Designing a nanobody against an Algoriphagus response regulator

This site on a response regulator from Algoriphagus poses a problem of mixed chemistry. Its helices and loops place nonpolar isoleucine, leucine and phenylalanine side chains among small polar groups and glutamates. A binder has to cover the greasy surface while making up for the hydrogen bonds that the polar groups lose when water is displaced. All structures and binding effects described here are inferred by computation, not observed in experiments.

Target sequence: MLPKKIIAIDDDPICILITKKLLEKSGLIGEGVSFKSFNSPREGLTHLINELSFSKGEVILILDINMPELSGFDILNEIKSEFTDNLHVFMLTSSISMAHREMANEYKLIKGYFNKPLNKESIEILKTYLSK

Starting nanobody: EVQLVESGGGLVQAGGSLGLSCSASGLVRRLNVMGWYRQAPGKQREFVARISPYGNTEYADTVKGRFTISRDNAKNTVYLQMNSLKPEDTAVYYCSSKSLRRQEYWGQGTLVTVSS

The two are predicted to dock like this:
């Protein structure tokens, strides 16, 4: 069984903490599934590329949209032509924007577009990608 | 299509050093993993080292501390510096390039012979 990874990139450390706690309480982080988070978009992108380069297991990316220096969409533009089928992206935003929702529809690798914080429905969706 | 050409192989005495290089040409993906594998006579091809597009490295246990992989992305070139060579390092060394979409390309190989 190949290991599975959840990577969160969000410049707000409180949002990262809440996300981690919700994933832990839901049992999504544990044996065979690791969690790593970054509040720097550039450091997060670098780690993501290294994980995709060497890992063969499933990767879940929980990605904030509005961040300084690099937005969530900027990060996706760096990899959208290079990604493999083992990357699944979930955008996580403080408020839903029609413009951002329309942009998200243009990315095949985006599997969900959620409001912060993760709720029961969002977590059940994440579980389906980790059960694979 | 990607073409990989290795160079730098040759005969070296045990304890010596040798540097290999591999140039990639053609439709080289910007985000690719480059690496080195080797095959000794009568043995299966084995992993030696690999390097991510952003410079993260992995090594086989048998070469850690002696071999160093590096890359120059502007030249699409990967290097393998081999120090403290042993007769057991004698092999044909193959360069590899793999995109994040898992398209994999191999060079023709360069022979390294380590004499005692």
């Amino acid at each position: 069984m190949l290991p599975k990874k959840i990577i969160a990139i969000d410049d707000d450390p409180i949002c990262i903490l809440i996300t981690k706690k919700l994933l832990e309480k839901s049992g999504l982080i544990g044996e065979g599934v690791s969690f790593k988070s970054f509040n720097s978009p550039r450091e997060g992108l670098t780690h993501l590329i290294n994980e995709l380069s060497f890992s063969k297991g499933e990767v879940i990316l929980i990605l904030d949209i509005n961040m300084p220096e690099l937005s969530g969409f900027d990060i996706l533009n760096e990899i959208k032509s290079e990604f493999t089928d083992n990357l699944h992206v979930f955008m996580l935003t403080s408020s839903i924007s029609m413009a951002h929702r329309e942009m998200a529809n243009e990315y095949k690798l985006i599997k969900g577009y959620f409001n912060k914080p993760l709720n029961k429905e969002s977590i059940e969706i994440l579980k389906t990608y980790l059960s694979k | 299509e990607v073409q990989l050409v290795e160079s730098g192989g040759g005969l070296v005495q045990a304890g010596g050093s040798l540097g290999l290089s591999c140039s990639a040409s053609g439709l080289v993906r910007r985000l690719n993993v480059m690496g080195w594998y080797r095959q000794a006579p009568g043995k299966q091809r084995e992993f030696v080292a690999r390097i991510s597009p952003y410079g993260n490295t992995e090594y086989a246990d048998t070469v850690k501390g002696r071999f160093t992989i590096s890359r120059d992305n502007a030249k699409n070139t990967v290097y393998l510096q081999m120090n403290s060579l042993k007769p057991e390092d004698t092999a044909v060394y193959y360069c590899s390039s793999k995109s994040l979409r898992r398209q994999e390309y191999w060079g023709q190989g360069t022979l390294v012979t380590v004499s005692s």

Numbering is sequential along each chain and follows no antibody scheme. At the start, the binder's CDR1 reaches target E78, E82, S53 and F54, its CDR2 covers target T46, I49, N50 and F54, and its CDR3 meets target L52, S53, S55 and E82. Every edit is in the binder, and each variant is built from and compared with the running best.

1. R29S, in CDR1, scores below the starting design. Binder R29 lies against target E82 and forms a salt bridge with it, which a short, neutral serine cannot do. Losing that charge pair may be the cost in this background, but the variant cannot be placed reliably on the target. The edit is set aside.

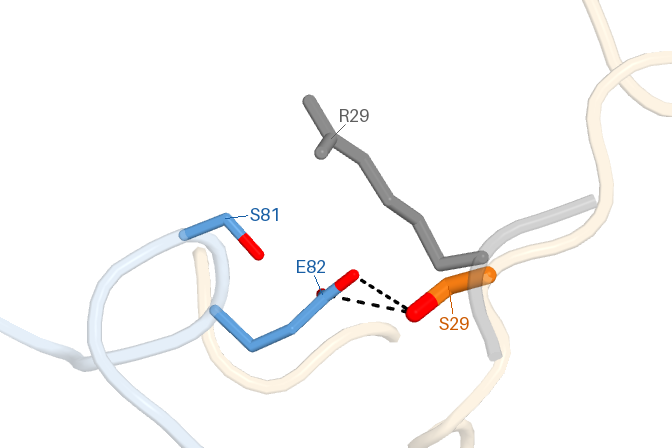
Binder edit R29S, with the old side chain in gray, the new one in orange, and target S81 and E82 in blue. Each close-up shows one of several predicted models, with close polar atoms joined by dashes; a bond that most other predictions lack is treated as absent in the text.

2. R50L and Y54T, both in CDR2, are together predicted to bind far worse. In the running best, binder R50 rests on target F54, and binder Y54 covers target T46 and I49. Both side chains shrink, but with simultaneous edits and no trustworthy pose, this variant cannot show which is responsible.

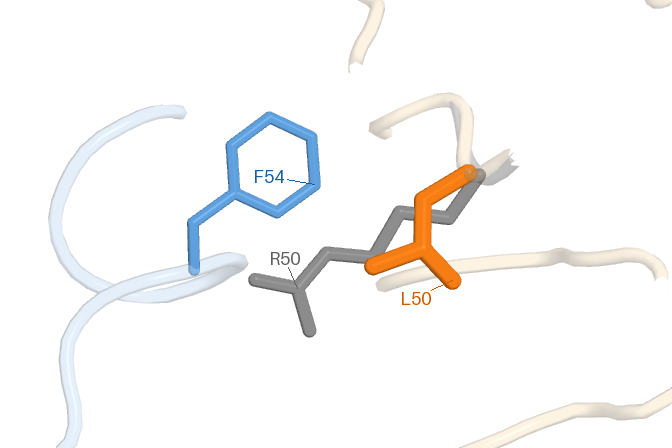
Binder edit R50L beside target F54, with the variant laid onto the earlier design's pose.

3. Y54K scores far below the running best. It replaces the CDR2 ring lying over target T46 and I49 with a flexible, charged chain. The new contacts are uncertain, but a charge plausibly sits poorly against this largely nonpolar patch.

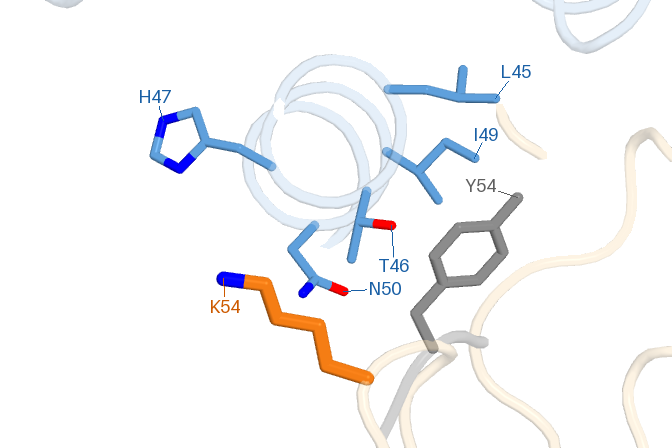
Binder edit Y54K with target L45, T46, H47, I49 and N50.

4. With R29S in CDR1 and P53I in CDR2, predicted binding is far worse. The edits remove the salt bridge to target E82 and the proline that sits against target I49, and no dependable pose emerges. The drop exceeds that of R29S alone, which suggests that P53I adds harm, perhaps because proline holds the loop in shape. The starting design remains the running best.

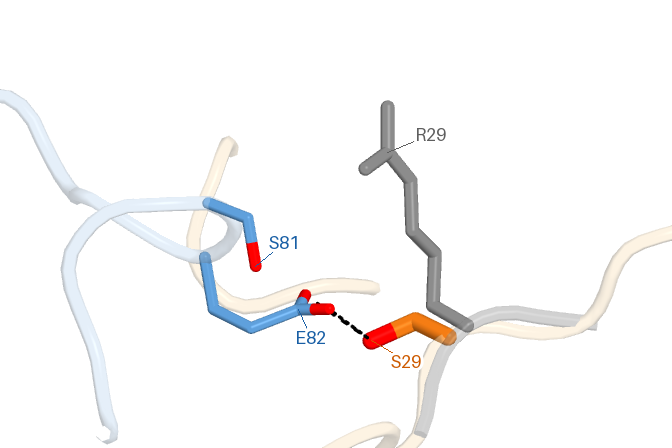
Binder edit R29S near target S81 and E82.

5. R29S paired with N56A, in CDR2, scores above the running best. Binder S29 hydrogen-bonds to target E82 in place of the salt bridge, and binder A56 touches target N50 and F54 as the asparagine does. Binder L31 also gains contact with target I49. Since R29S alone scores lower, N56A appears to make the difference, possibly by covering the phenylalanine without burying a polar amide. Both edits are carried forward.

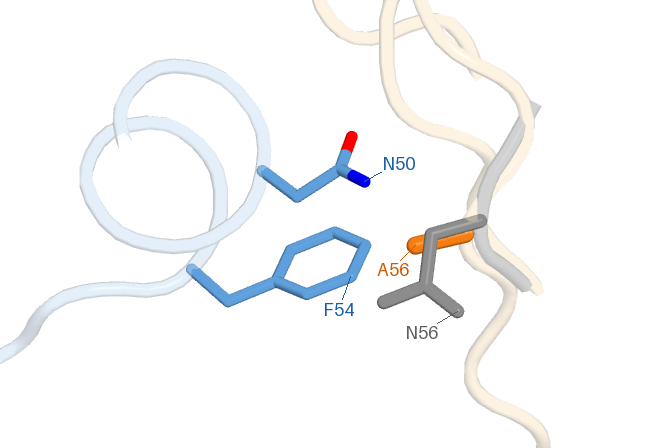
Binder edit N56A with target N50 and F54.

6. I51V in CDR2 and R101G in CDR3 leave predicted binding about the same. Either residue at binder position 51 only grazes target F54. Binder R101 hydrogen-bonds to the backbone of target S81 and leans on target E82, while glycine makes no lasting contact. Those arginine contacts may therefore be worth little, unless the edits offset each other. Neither is kept.

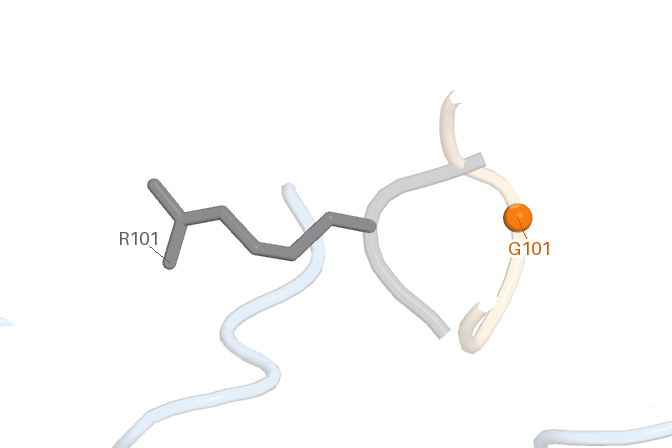
Binder edit R101G, with the old binder laid onto the new pose and no target residue close enough to draw.

7. R101Q scores about level with the running best. Glutamine preserves the backbone hydrogen bond to target S81 and the contact with target E82, and also reaches target T84. Elsewhere, binder E58 settles against target F54, while binder S52 loses its packing with target N50. A positive charge seems unnecessary here, but the edit brings no advantage and R101 stays.

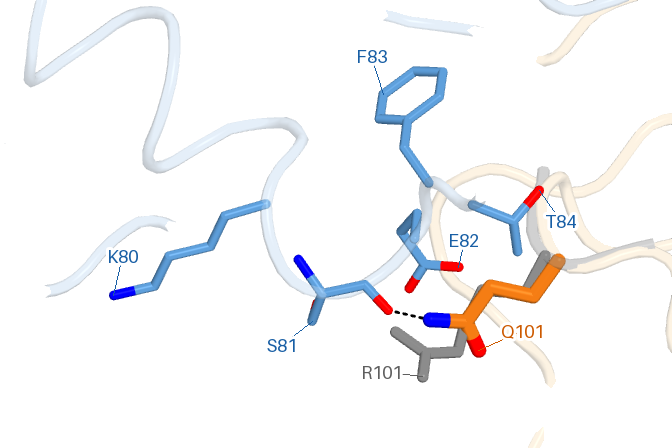
Binder edit R101Q with target K80, S81, E82, F83 and T84.

8. The CDR2 pair P53R and Y54E is predicted to bind far worse. Binder P53 and Y54 both cover target I49, and the tyrosine also meets target T46. Where their replacements sit is unresolved. Charges beside the isoleucine, a looser loop, or both could explain the loss.

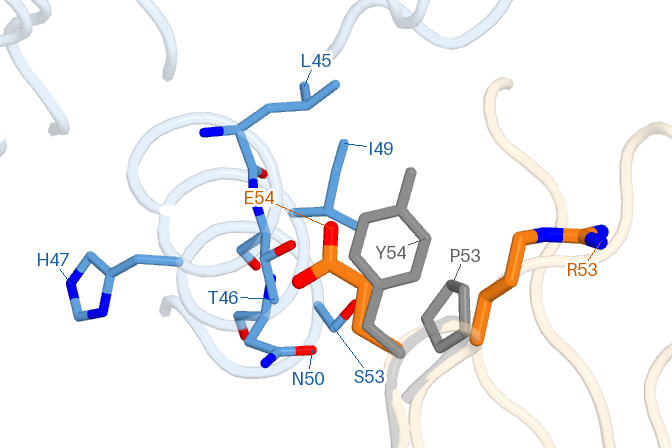
Binder edits P53R and Y54E near target T46, I49, N50 and S53, with the variant laid onto the earlier design's pose.

9. Combining S52A with Y54R gives a variant that scores below the running best. Binder S52, in CDR2, hydrogen-bonds to target N50 and fits against both that residue and target F54. Alanine lacks the hydroxyl, and arginine brings charge to the position facing target T46 and I49. Either could hurt, and the modelled complex is too uncertain to say more.

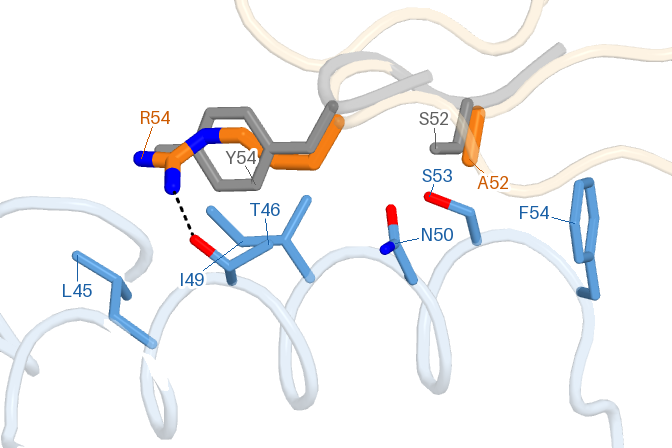
Binder edits S52A and Y54R near target T46, I49, N50 and F54.

10. For E58F, in CDR2, the prediction is far worse binding. Binder E58 only brushes target F54 in the running best. An added ring could in principle stack there, but the variant has no convincing pose, and the slight original contact does not explain so large a drop.

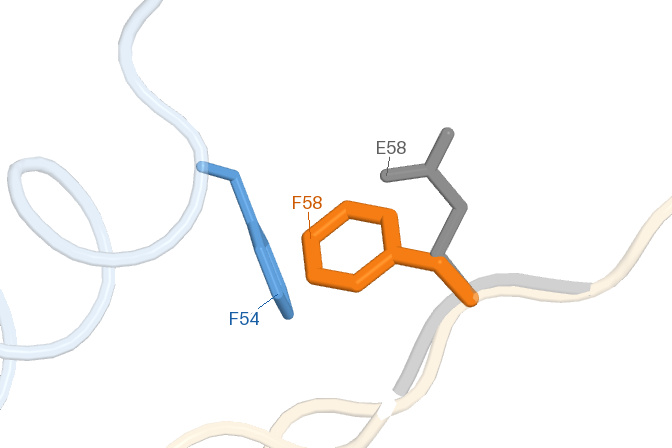
Binder edit E58F beside target F54, with the variant laid onto the earlier design's pose.

11. V28T, in CDR1, is predicted to bind better. Neither valine nor threonine touches the target consistently. Nearby, binder R30 gains a backbone hydrogen bond to target E82 and binder L31 loses contact with target I49, while binder E58 closes onto target F54. The benefit is presumably indirect, perhaps through a shift in the loop. This becomes the running best.

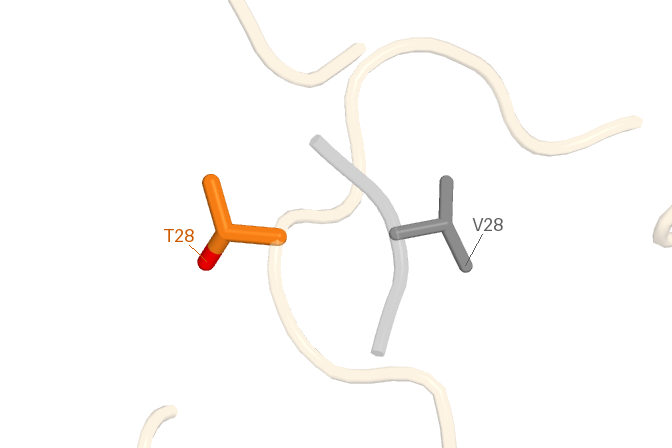
Binder edit V28T, with the old binder laid onto the new pose and no target residue near enough to draw.

12. S52M scores far below the running best. The small binder serine nestles against target N50 and F54 and hydrogen-bonds to the asparagine. Methionine has no hydroxyl and may be too long for the space, although no reliable pose is available to confirm crowding.

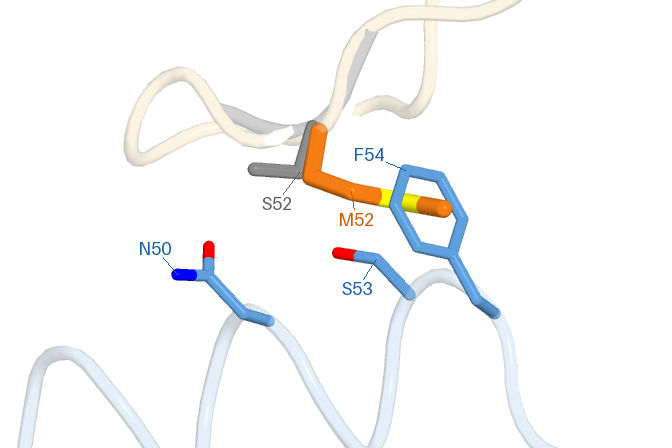
Binder edit S52M with target N50, S53 and F54, the variant laid onto the earlier design's pose.

13. Y54T on its own scores above the running best and is kept. Threonine still covers target T46 and I49 and adds a hydrogen bond to target N50. Binder L31 regains target I49, although binder A56 loses contact with target N50 and binder R101 loses its bond to target S81. A methyl and a hydroxyl seem well matched to this boundary between nonpolar and polar surface. The result also casts suspicion on R50L in variant 2, though the backgrounds differ.

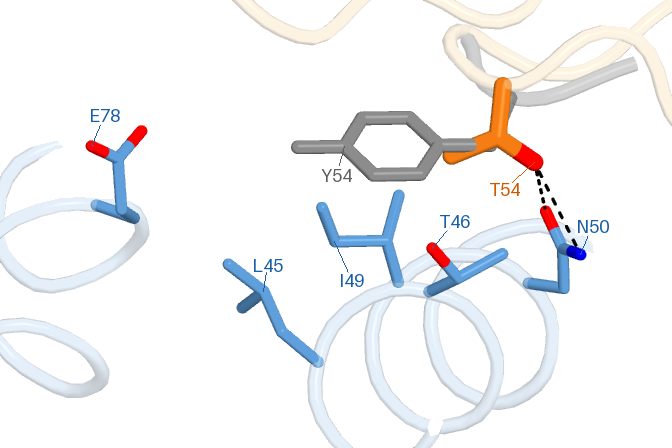
Binder edit Y54T with target L45, T46, I49, N50 and E78.

14. Predicted binding is worse with L100P, in CDR3. Leucine spans target L52, S53 and E82, whereas proline touches target E82 and F83. Binder L31 picks up target F83 and binder R101 recovers its bond to target S81, but these gains do not compensate. Leucine's reach probably matters, and proline may also distort the loop, so L100 stays.

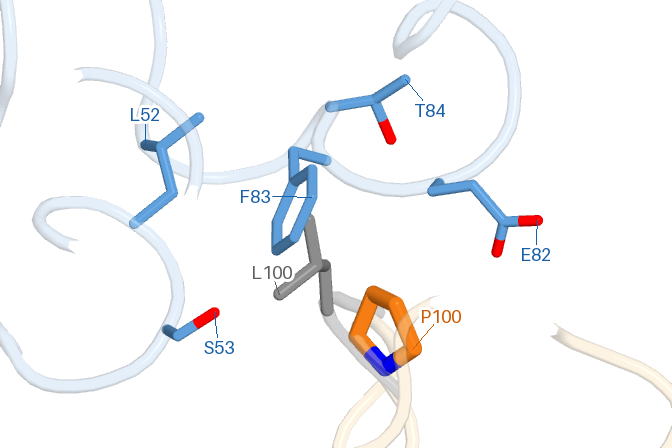
Binder edit L100P with target L52, S53, E82, F83 and T84.

15. K98E and Q103E, both in CDR3, together score above the running best and are carried forward. Neither position holds a stable target contact before or after. However, binder R50 gains a hydrogen bond to the backbone of target F54, and binder R102 gains bonds to the backbone of target L52 and S55. The added negative charge may help position these arginines, but that is an inference, and neither edit can be credited alone.

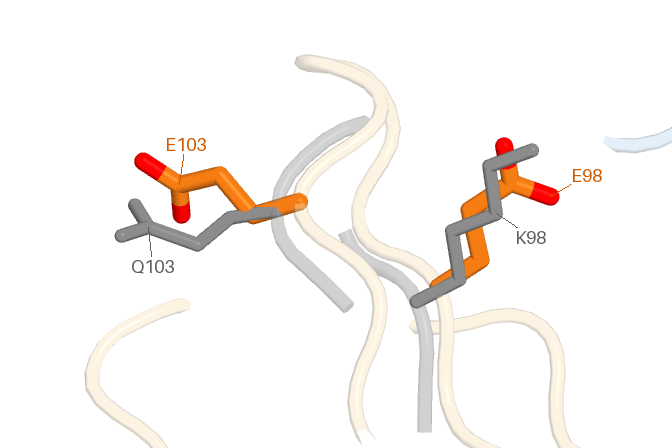
Binder edits K98E and Q103E, with no target residue close enough to draw.

Variant 15 is the overall best. It carries V28T, R29S, Y54T, N56A, K98E and Q103E, has a confidently modelled interface, and is predicted to bind far better than the start.

Final nanobody: EVQLVESGGGLVQAGGSLGLSCSASGLTSRLNVMGWYRQAPGKQREFVARISPTGATEYADTVKGRFTISRDNAKNTVYLQMNSLKPEDTAVYYCSSESLRREEYWGQGTLVTVSS

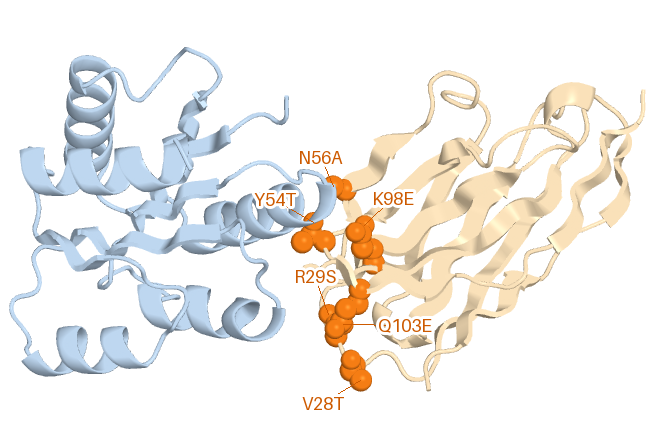
The whole final complex, with the target in pale blue, the binder in pale orange, and side chains that differ from the start as orange spheres.

Against this target, the predictions favor compact, uncharged CDR2 side chains over target T46, I49, N50 and F54. That means small hydroxyl-bearing residues at binder positions 52 and 54 to bond with the asparagine, proline at 53 and alanine at 56. Binder R50 and E58 also lie against the target phenylalanine and appear worth retaining.

In CDR1, the favored arrangement has binder R30 forming a salt bridge with target E78, binder S29 (kept alongside A56) hydrogen-bonding to target E82, and binder L31 and V33 supplying nonpolar contact. In CDR3, it has binder L100 spanning target L52, S53 and E82 and binder R102 bonding to the target backbone, while position 101 is tolerant. Polar or acidic edits outside the direct contacts can also improve predicted binding, as at binder position 28 and the pair 98 and 103.

The predictions argue against charge at binder position 54, bulk at 52, phenylalanine at 58 and proline at 100. With less certainty, because the evidence comes from paired edits, they also argue against replacing binder R50 or P53.